The binder covered a patch on a SUI1 domain-containing protein from a Gammaproteobacteria bacterium. This surface combined the exposed face of a few strands, a neighboring helix bearing lysines and arginine, and glycine-containing loops.

Target sequence: MAVYSTEFGRLCPRCEKAIDSCQCSDANRSSGVQGPVYIRRESKGRGGKPVTLVSGLALETAALSTLAKKLRKRIGVGGSVVDGEILLQGDHRAAAQAYLSSAGFEVKISGG

The starting design was a helical minibinder of 79 residues: SYEEEEIKEILYSILIILDEIDDILIDIYRYLKKLEKEGEGDSEEIRILIEIIKSMIFIVWELQDITYEMINEIEELNQ

Computed backbone of the complex, before any changes:
Amino acid sequence: MAVYSTEFGRLCPRCEKAIDSCQCSDANRSSGVQGPVYIRRESKGRGGKPVTLVSGLALETAALSTLAKKLRKRIGVGGSVVDGEILLQGDHRAAAQAYLSSAGFEVKISGG
Amino acid sequence: SYEEEEIKEILYSILIILDEIDDILIDIYRYLKKLEKEGEGDSEEIRILIEIIKSMIFIVWELQDITYEMINEIEELNQ
């Protein structure tokens, strides 16, 4: 189906809403181009207990969940996938970087 | 040993169950955050429910950590 609107210009090819009204988030988009993966640590909101966050993965939700499970198993920690990011209990930035680099991702430790 | 391998299989089965529970809790969390953002319902009740769900997620993460520690200890006993 051709995506077209005379009032709003281009429509989003996935949801067919005006580009300005599109609710597809960058985290939910599957792209053929994987950019850098960012790893950061956060401590707020958990009594100072750290969480490692991995962002920038251009993967579908199912593939992202699969990767998260492999990463958790490799490191041996609990965690979740929230809003396109992998969360790991504890500060595991080095181990996550090593695993993701070996899997072919360009990895950057952001912030610090 | 045979008994240790059976225990590890049980521990991995527990991890599968914990992953499923985590998925459910994350879905509930996201729904509650949506309601909070949109101003639907009683905002104080929604905020209380959000904190309860967050606490349950953290409990699941701790159980995952403990389960992985038990698996690792068994593997260290096996040469």
């Amino acid at each position: 189906m051709a995506v077209y609107s005379t009032e709003f210009g281009r429509l989003c090819p996935r949801c067919e809403k005006a580009i300005d009204s599109c609710q597809c988030s960058d985290a939910n988009r599957s792209s053929g181009v994987q950019g850098p993966v960012y790893i950061r640590r956060e401590s707020k909101g958990r009594g100072g207990k750290p969480v490692t966050l991995v962002s920038g993965l251009a993967l579908e939700t199912a593939a992202l969940s699969t990767l998260a499970k492999k990463l958790r198993k490799r490191i041996g920690v609990g965690g979740s996938v929230v809003d396109g990011e992998i969360l790991l209990q504890g500060d595991h930035r080095a181990a996550a970087q090593a695993y993701l680099s070996s899997a072919g991702f360009e990895v950057k430790i952001s912030g610090g | 040993s045979y008994e240790e391998e059976e225990i590890k299989e049980i521990l991995y089965s527990i991890l599968i169950i914990l992953d499923e529970i985590d998925d459910i809790l994350i879905d509930i969390y996201r729904y509650l955050k949506k309601l909070e953002k949109e101003g639907e319902g009683d905002s104080e009740e929604i905020r209380i429910l959000i904190e309860i769900i967050k606490s349950m997620i953290f409990i699941v993460w701790e159980l995952q950590d403990i389960t992985y520690e038990m698996i690792n200890e068994i593997e260290e006993l096996n040469q």

All structures and outcomes here came from a structural model, and are plausible predictions that no experiment has checked.

The binder's first helix set Y12 against target K73, D19 against target R72, and D22 and I26 near target S80. Its second helix ran from F58, beside target R46, through W61 on the strands to Y68 at the end of the target's helix. Each variant was built from the incumbent, the best design so far, and compared with it.

D19E/F58M was predicted to destabilize the complex severely. Binder D19 had formed a salt bridge with target R72, and F58 had rested against target R46. Glutamate keeps the charge at a longer reach, while methionine replaces a flat ring with a flexible chain. The model could not place this variant reliably, so the new contacts were unknown.

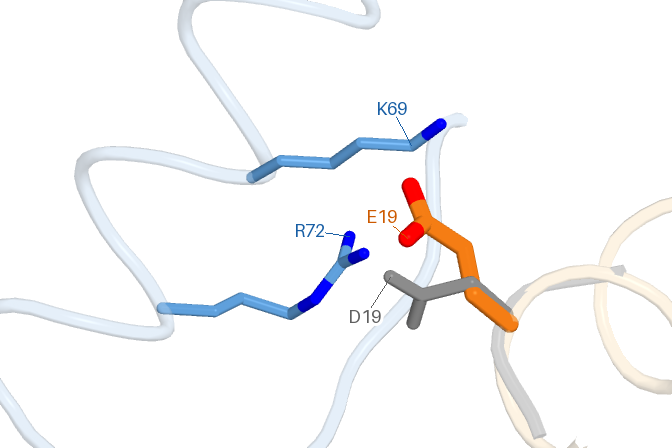
D19E near target K69 and R72, with the variant laid onto the earlier pose, the old side chain gray, the new one orange and target residues blue. The close-ups each come from a single predicted structure, whose polar contacts are dashed; the text goes by what most predictions agree on, which may be fewer bonds.

D22E/F58Y was expected to hurt badly. Binder D22 had touched and hydrogen-bonded to target S80 on a strand. The changes added only a methylene there and a hydroxyl on the ring beside target R46, yet no dependable pose emerged to explain the loss.

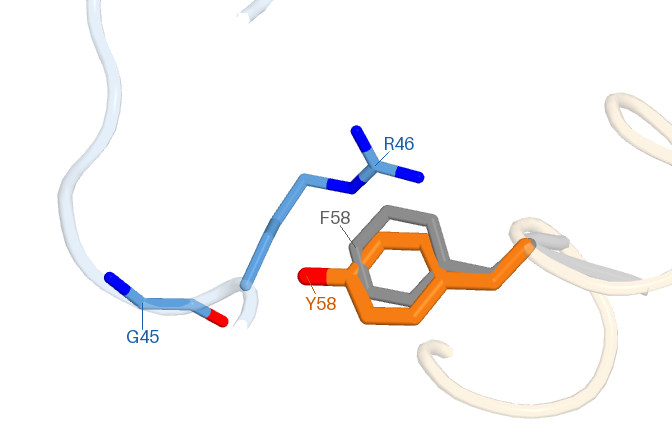
F58Y near target G45 and R46, with the variant laid onto the earlier pose.

S55N/E62D, both in the second helix, was expected to enhance affinity. Binder S55 had made no lasting contact, and N55 only grazed target R46. Like the glutamate before it, D62 hydrogen-bonded to target Q89, but it also formed salt bridges with target R46 and K49. The shorter acid may have suited these basic neighbors better, although it was not tested alone. This variant became the incumbent.

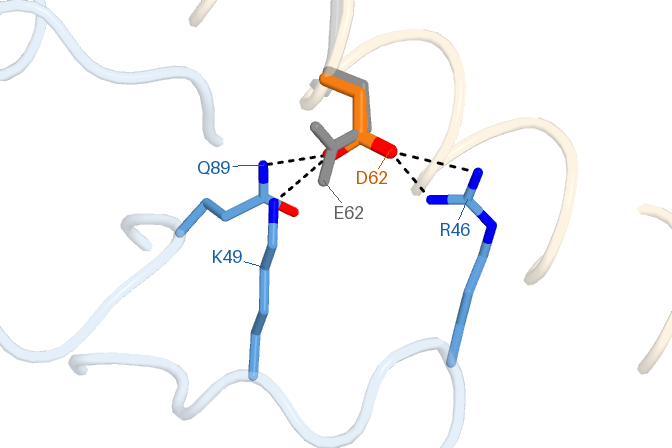
E62D with target R46, K49 and Q89.

K33R/I59D was predicted to stabilize the complex. Neither lysine nor arginine at binder position 33, in the first helix, held a steady contact. In the second helix, I59 had merely brushed target R46, whereas D59 formed a salt bridge with it. Offering a carboxylate to that loop arginine was the likelier source of the gain. Both changes were carried forward.

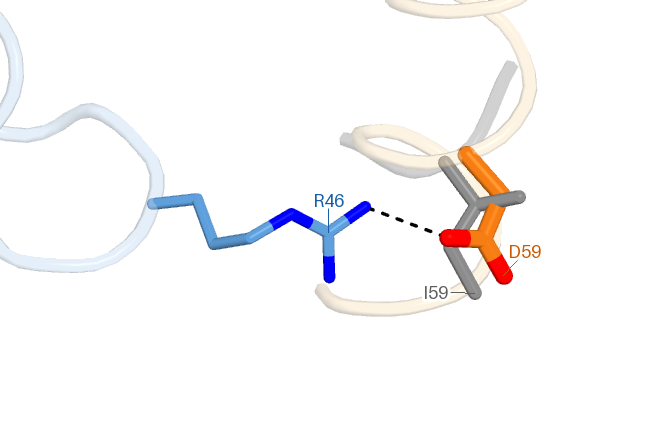
I59D with target R46.

With F58W/W61F/Q64R/Y68V, the design was far inferior by the score, and its pose was too uncertain to read. In the incumbent, binder F58 lay against target G45 and R46, while W61 covered target V51, G78, G79, S80, L87 and Q89. Binder Q64 hydrogen-bonded to the target's G79 backbone, and Y68 met target R72, K73, G76 and V77. With so much of the contact face altered, no single change could be blamed.

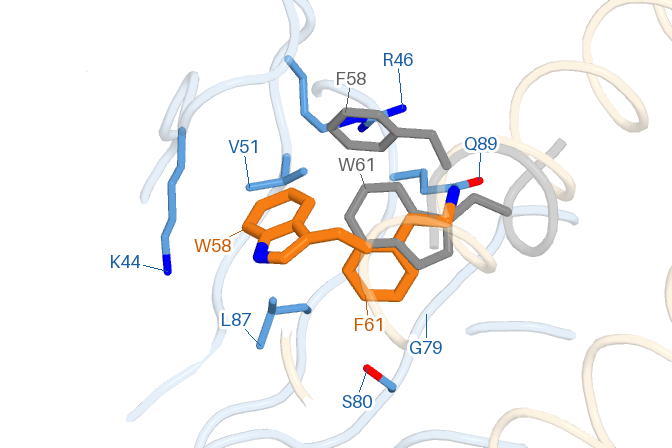
W61F and F58W with target K44, R46, V51, G79, S80, L87 and Q89.

I26F/Q64M was expected to reduce affinity sharply. Binder F26 touched target S80 and V82, as isoleucine had. M64 stayed against target G78, but methionine could not supply glutamine's hydrogen bond to the target's G79 backbone. Binder D22 also lost its packing against target S80, perhaps because the bulky ring one turn away crowded the strand.

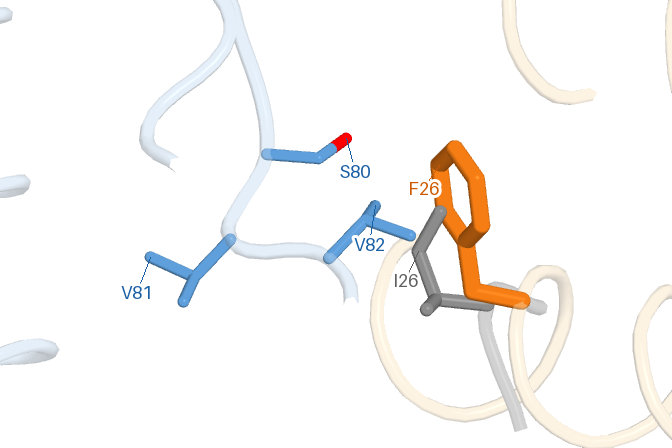
I26F with target S80, V81 and V82.

For W61H/D62H, the prediction was a strongly destabilized complex. Binder H61 hydrogen-bonded to target G79 and S80, but no longer covered the hydrophobic target residues V51 and L87. H62 gave up the salt bridge to target R46 and scarcely reached target Q89. Nearby, binder F58 and D65 each lost a hydrogen bond. Histidine's polar contacts apparently could not replace both a large ring and a negative charge.

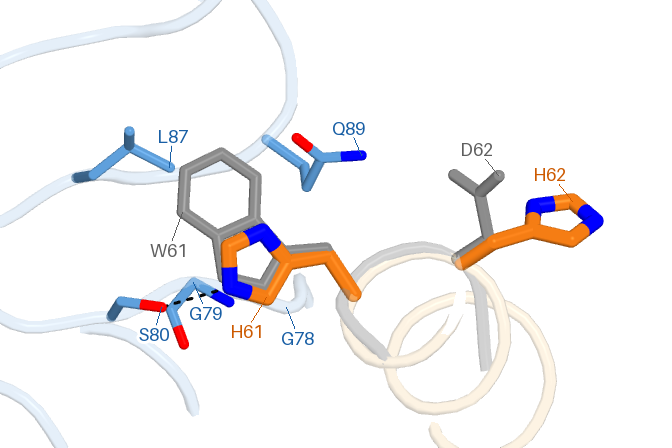
W61H and D62H with target G78, G79, S80, L87 and Q89, the old binder laid onto the new pose.

R30H/Q64L was expected to hurt substantially. In the first helix, binder R30 had formed a salt bridge with target D83, and H30 bonded to that loop residue's backbone instead. Binder L64 reached target R72 but lost the hydrogen bond to target G79. New salt bridges appeared elsewhere, including binder R33 to target D83, while binder Y12, D22 and W61 lost packing against target K73, S80 and V51, respectively. The added ion pairs seemingly did not compensate.

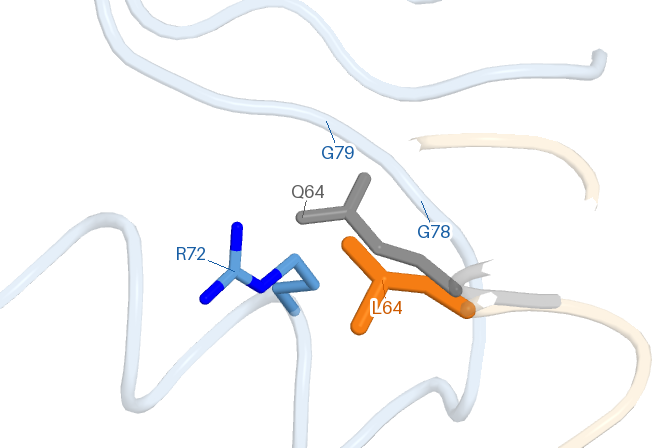
Q64L with target R72, G78 and G79.

R30E/Q64M was inferior by the score. Binder E30 hydrogen-bonded to the backbone of target D83, but put a negative charge beside that acid, a probable cost. M64 touched target R72 and G78 without glutamine's hydrogen bond. Binder R33 again took over the salt bridge and D19 gained one with target K69, while the first helix lost packing against target K73 and S80.

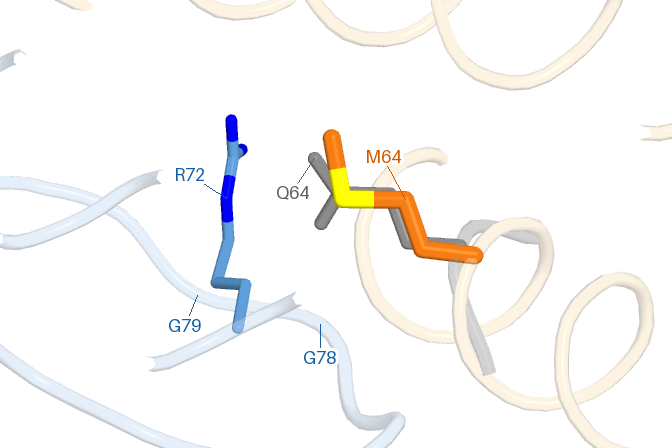
Q64M with target R72, G78 and G79.

D19Q/Y68E was predicted to destabilize the complex greatly, and the model settled on no trustworthy arrangement. Glutamine removed the charge that binder D19 had offered target R72. Glutamate might seem a natural partner for target R72 and K73, but it lacks the broad ring that binder Y68 had laid across them and the adjoining loop. Either loss could have mattered.

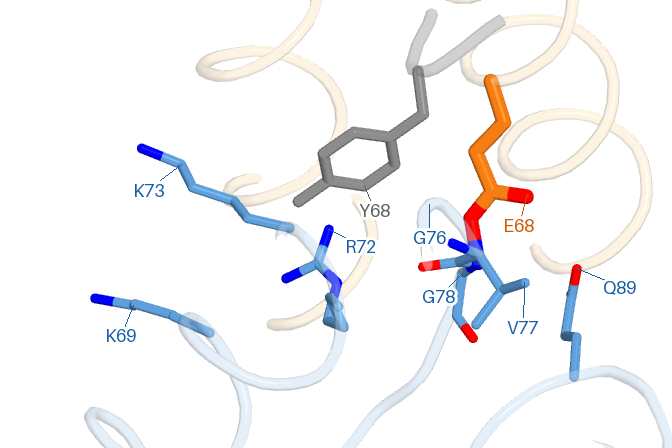
Y68E with target K69, R72, K73, G76, V77, G78 and Q89.

F58Y/Q64M was expected to reduce affinity. Binder Y58 kept the ring against target G45 and R46 and hydrogen-bonded to the backbone of target K44, but the backbone bond to target R46 was gone. M64 retained contact with target G78 and lost the bond to target G79. The new bond evidently did not offset what was given up, though neither change was isolated.

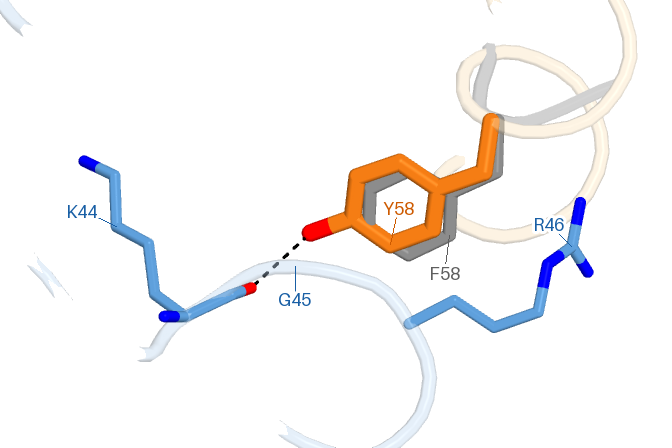
F58Y with target K44, G45 and R46.

The variant F58H/D65E was much inferior by the score. Binder H58 exchanged packing against target G45 and R46 for hydrogen bonds to target K44 and Q89. Binder D65 had hydrogen-bonded to target Q89 and the G78 backbone, whereas the longer E65 only leaned on target V77. Binder D62 also lost its salt bridge to target R46. Despite new polar contacts with target K73, the design probably suffered from disturbing this network.

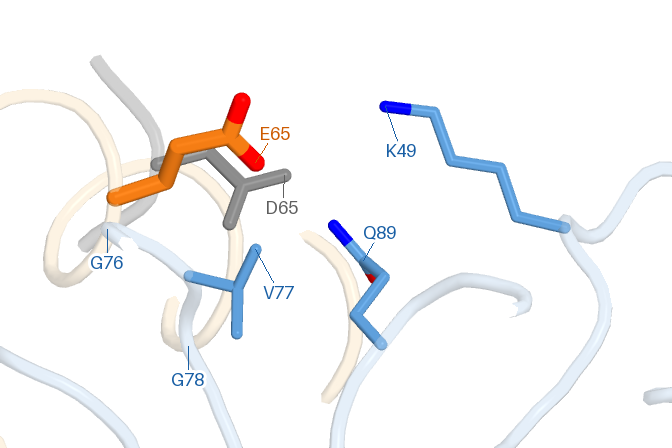
D65E with target K49, G76, V77, G78 and Q89.

I57Q/F58Y/W61T/Q64L was expected to hurt severely. Binder I57 had skimmed target S80, and Q57 hydrogen-bonded to the target's V81 backbone. Y58 kept contact only with target R46, the small T61 left target V51, S80 and L87 uncovered, and L64 moved from target G78 to R72. The whole binder shifted, plausibly because the tryptophan no longer seated it on the strands.

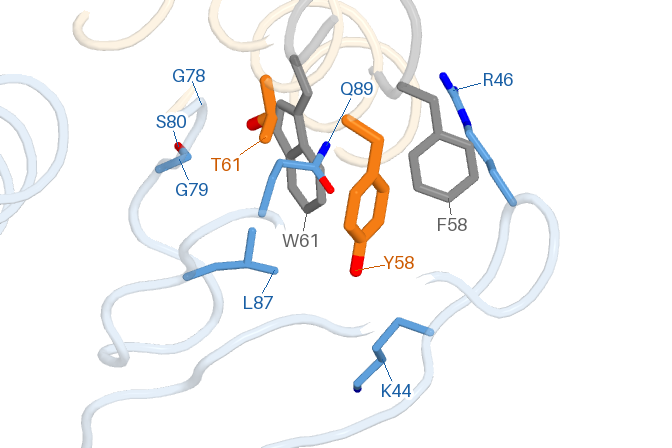
W61T and F58Y with target K44, R46, G78, G79, S80, L87 and Q89.

Y12D/Q64M was expected to leave affinity about the same, so the incumbent stayed. Binder D12 lost tyrosine's contact with target K73, M64 touched target G78 without bonding to G79, and binder D19 gained a salt bridge with target K69. Both lost contacts may have been dispensable, or gains and losses may have cancelled.

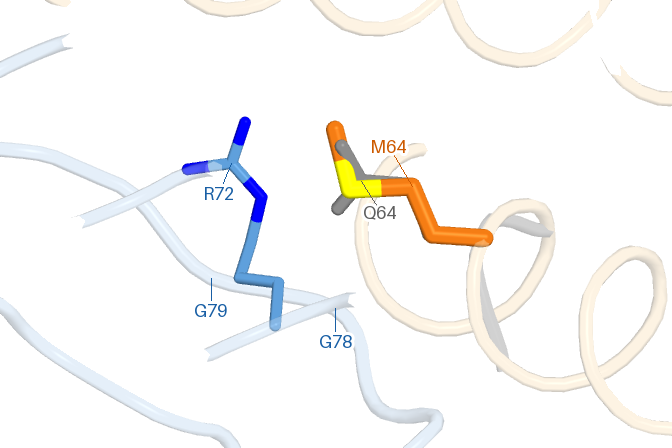
Q64M with target R72, G78 and G79.

D59E/D65S was predicted to destabilize the complex markedly. Binder E59 lost aspartate's salt bridge to target R46, and neighboring F58 lost its backbone bond to that arginine. Binder S65 preserved the hydrogen bonds to target G78 and Q89, but carried no charge. The contacts pointed toward a looser hold on the arginine's loop, though neutralizing position 65 could also have contributed.

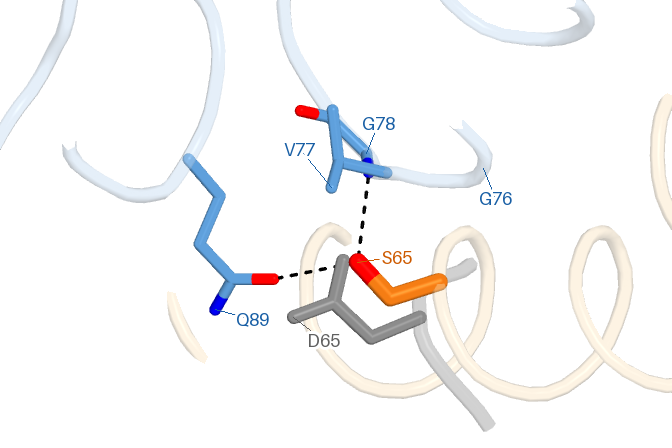
D65S with target G76, V77, G78 and Q89.

A large drop in affinity was expected for W61L/D62L, which could not be positioned with any certainty. Leucine is hydrophobic, but lacks the breadth of binder W61 and its ability to hydrogen-bond to target S80. At binder position 62, it could offer neither a salt bridge to target R46 nor a hydrogen bond to target Q89.

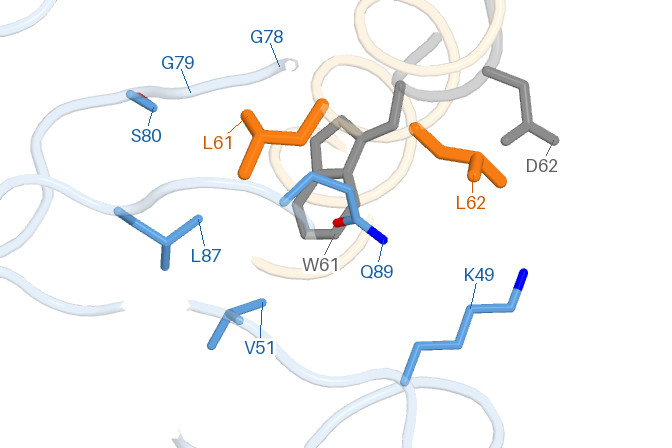
W61L and D62L with target K49, V51, G78, G79, S80, L87 and Q89.

I16D/D23R/I26V/Q64M was superior by the score. Binder position 16 made no steady contact before or after, and R23, replacing an unengaged aspartate, sat near the like charge of target K69. The smaller V26 kept target V82 but released S80, and M64 kept target G78 without the bond to G79. The visible gain was new packing of binder D65 against target V77. These contacts did not readily explain the improvement, and the changes entered the incumbent as a group.

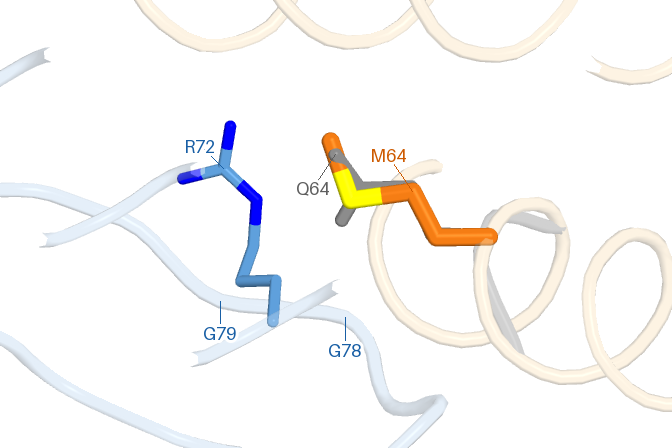
Q64M with target R72, G78 and G79.

W61I/D65H was expected to hurt considerably. Binder I61 still touched target G78, G79, S80 and Q89, but lost target V51 and L87 along with tryptophan's hydrogen bonds. H65 only grazed target G76, V77, G78 and Q89, where aspartate had made hydrogen bonds. Binder F58 gained contact with target L87 but left G45, and V26 left target V82. Both new side chains appeared to fit less closely.

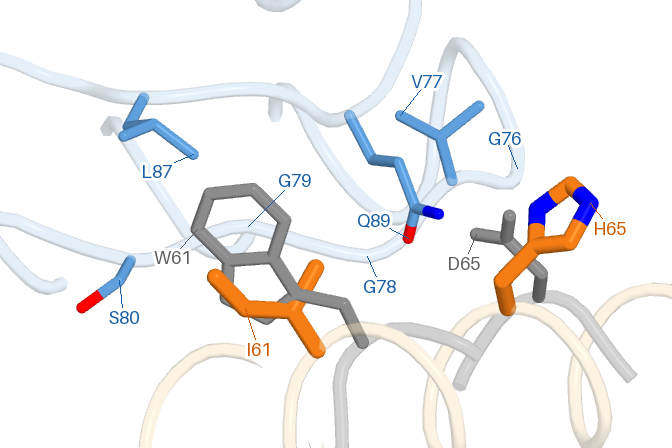
W61I and D65H with target G76, V77, G78, G79, S80, L87 and Q89.

The best design overall carried I16D/D23R/I26V/K33R/S55N/I59D/E62D/Q64M. It was far superior to the start by the score, and its interface was modelled with confidence.

Final sequence: SYEEEEIKEILYSILDILDEIDRILVDIYRYLRKLEKEGEGDSEEIRILIEIIKNMIFDVWDLMDITYEMINEIEELNQ

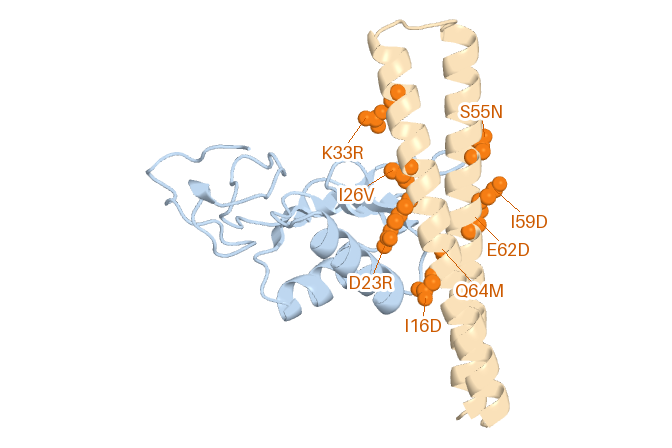
The final complex, with the target pale blue, the binder pale orange and side chains that differ from the start shown as orange spheres.

For this target, the predictions favored an interface centered on the binder's second helix. They favored tryptophan at 61, spanning target V51 and L87 while hydrogen-bonding to G79 and S80. On either side, they favored binder F58 against target G45 and R46, and Y68 across target R72, K73 and the adjoining loop. Short acids suited the polar sites: binder D59 and D62 for target R46, and D65 for target Q89 and the G78 backbone. Methionine was acceptable at binder position 64.

In the first helix, the favored design kept binder D19 against target R72, D22 against target S80 and R30 against target D83, with a modest aliphatic side chain at 26 against target V82.

The predictions disfavored variants that shrank binder W61, replaced F58 or Y68, enlarged position 26, removed the positive charge at 30, or lengthened or neutralized the interface aspartates. Since changes always came in combination, these preferences were inferences, best supported at positions such as 58 and 61, where several different replacements all appeared in poorer variants.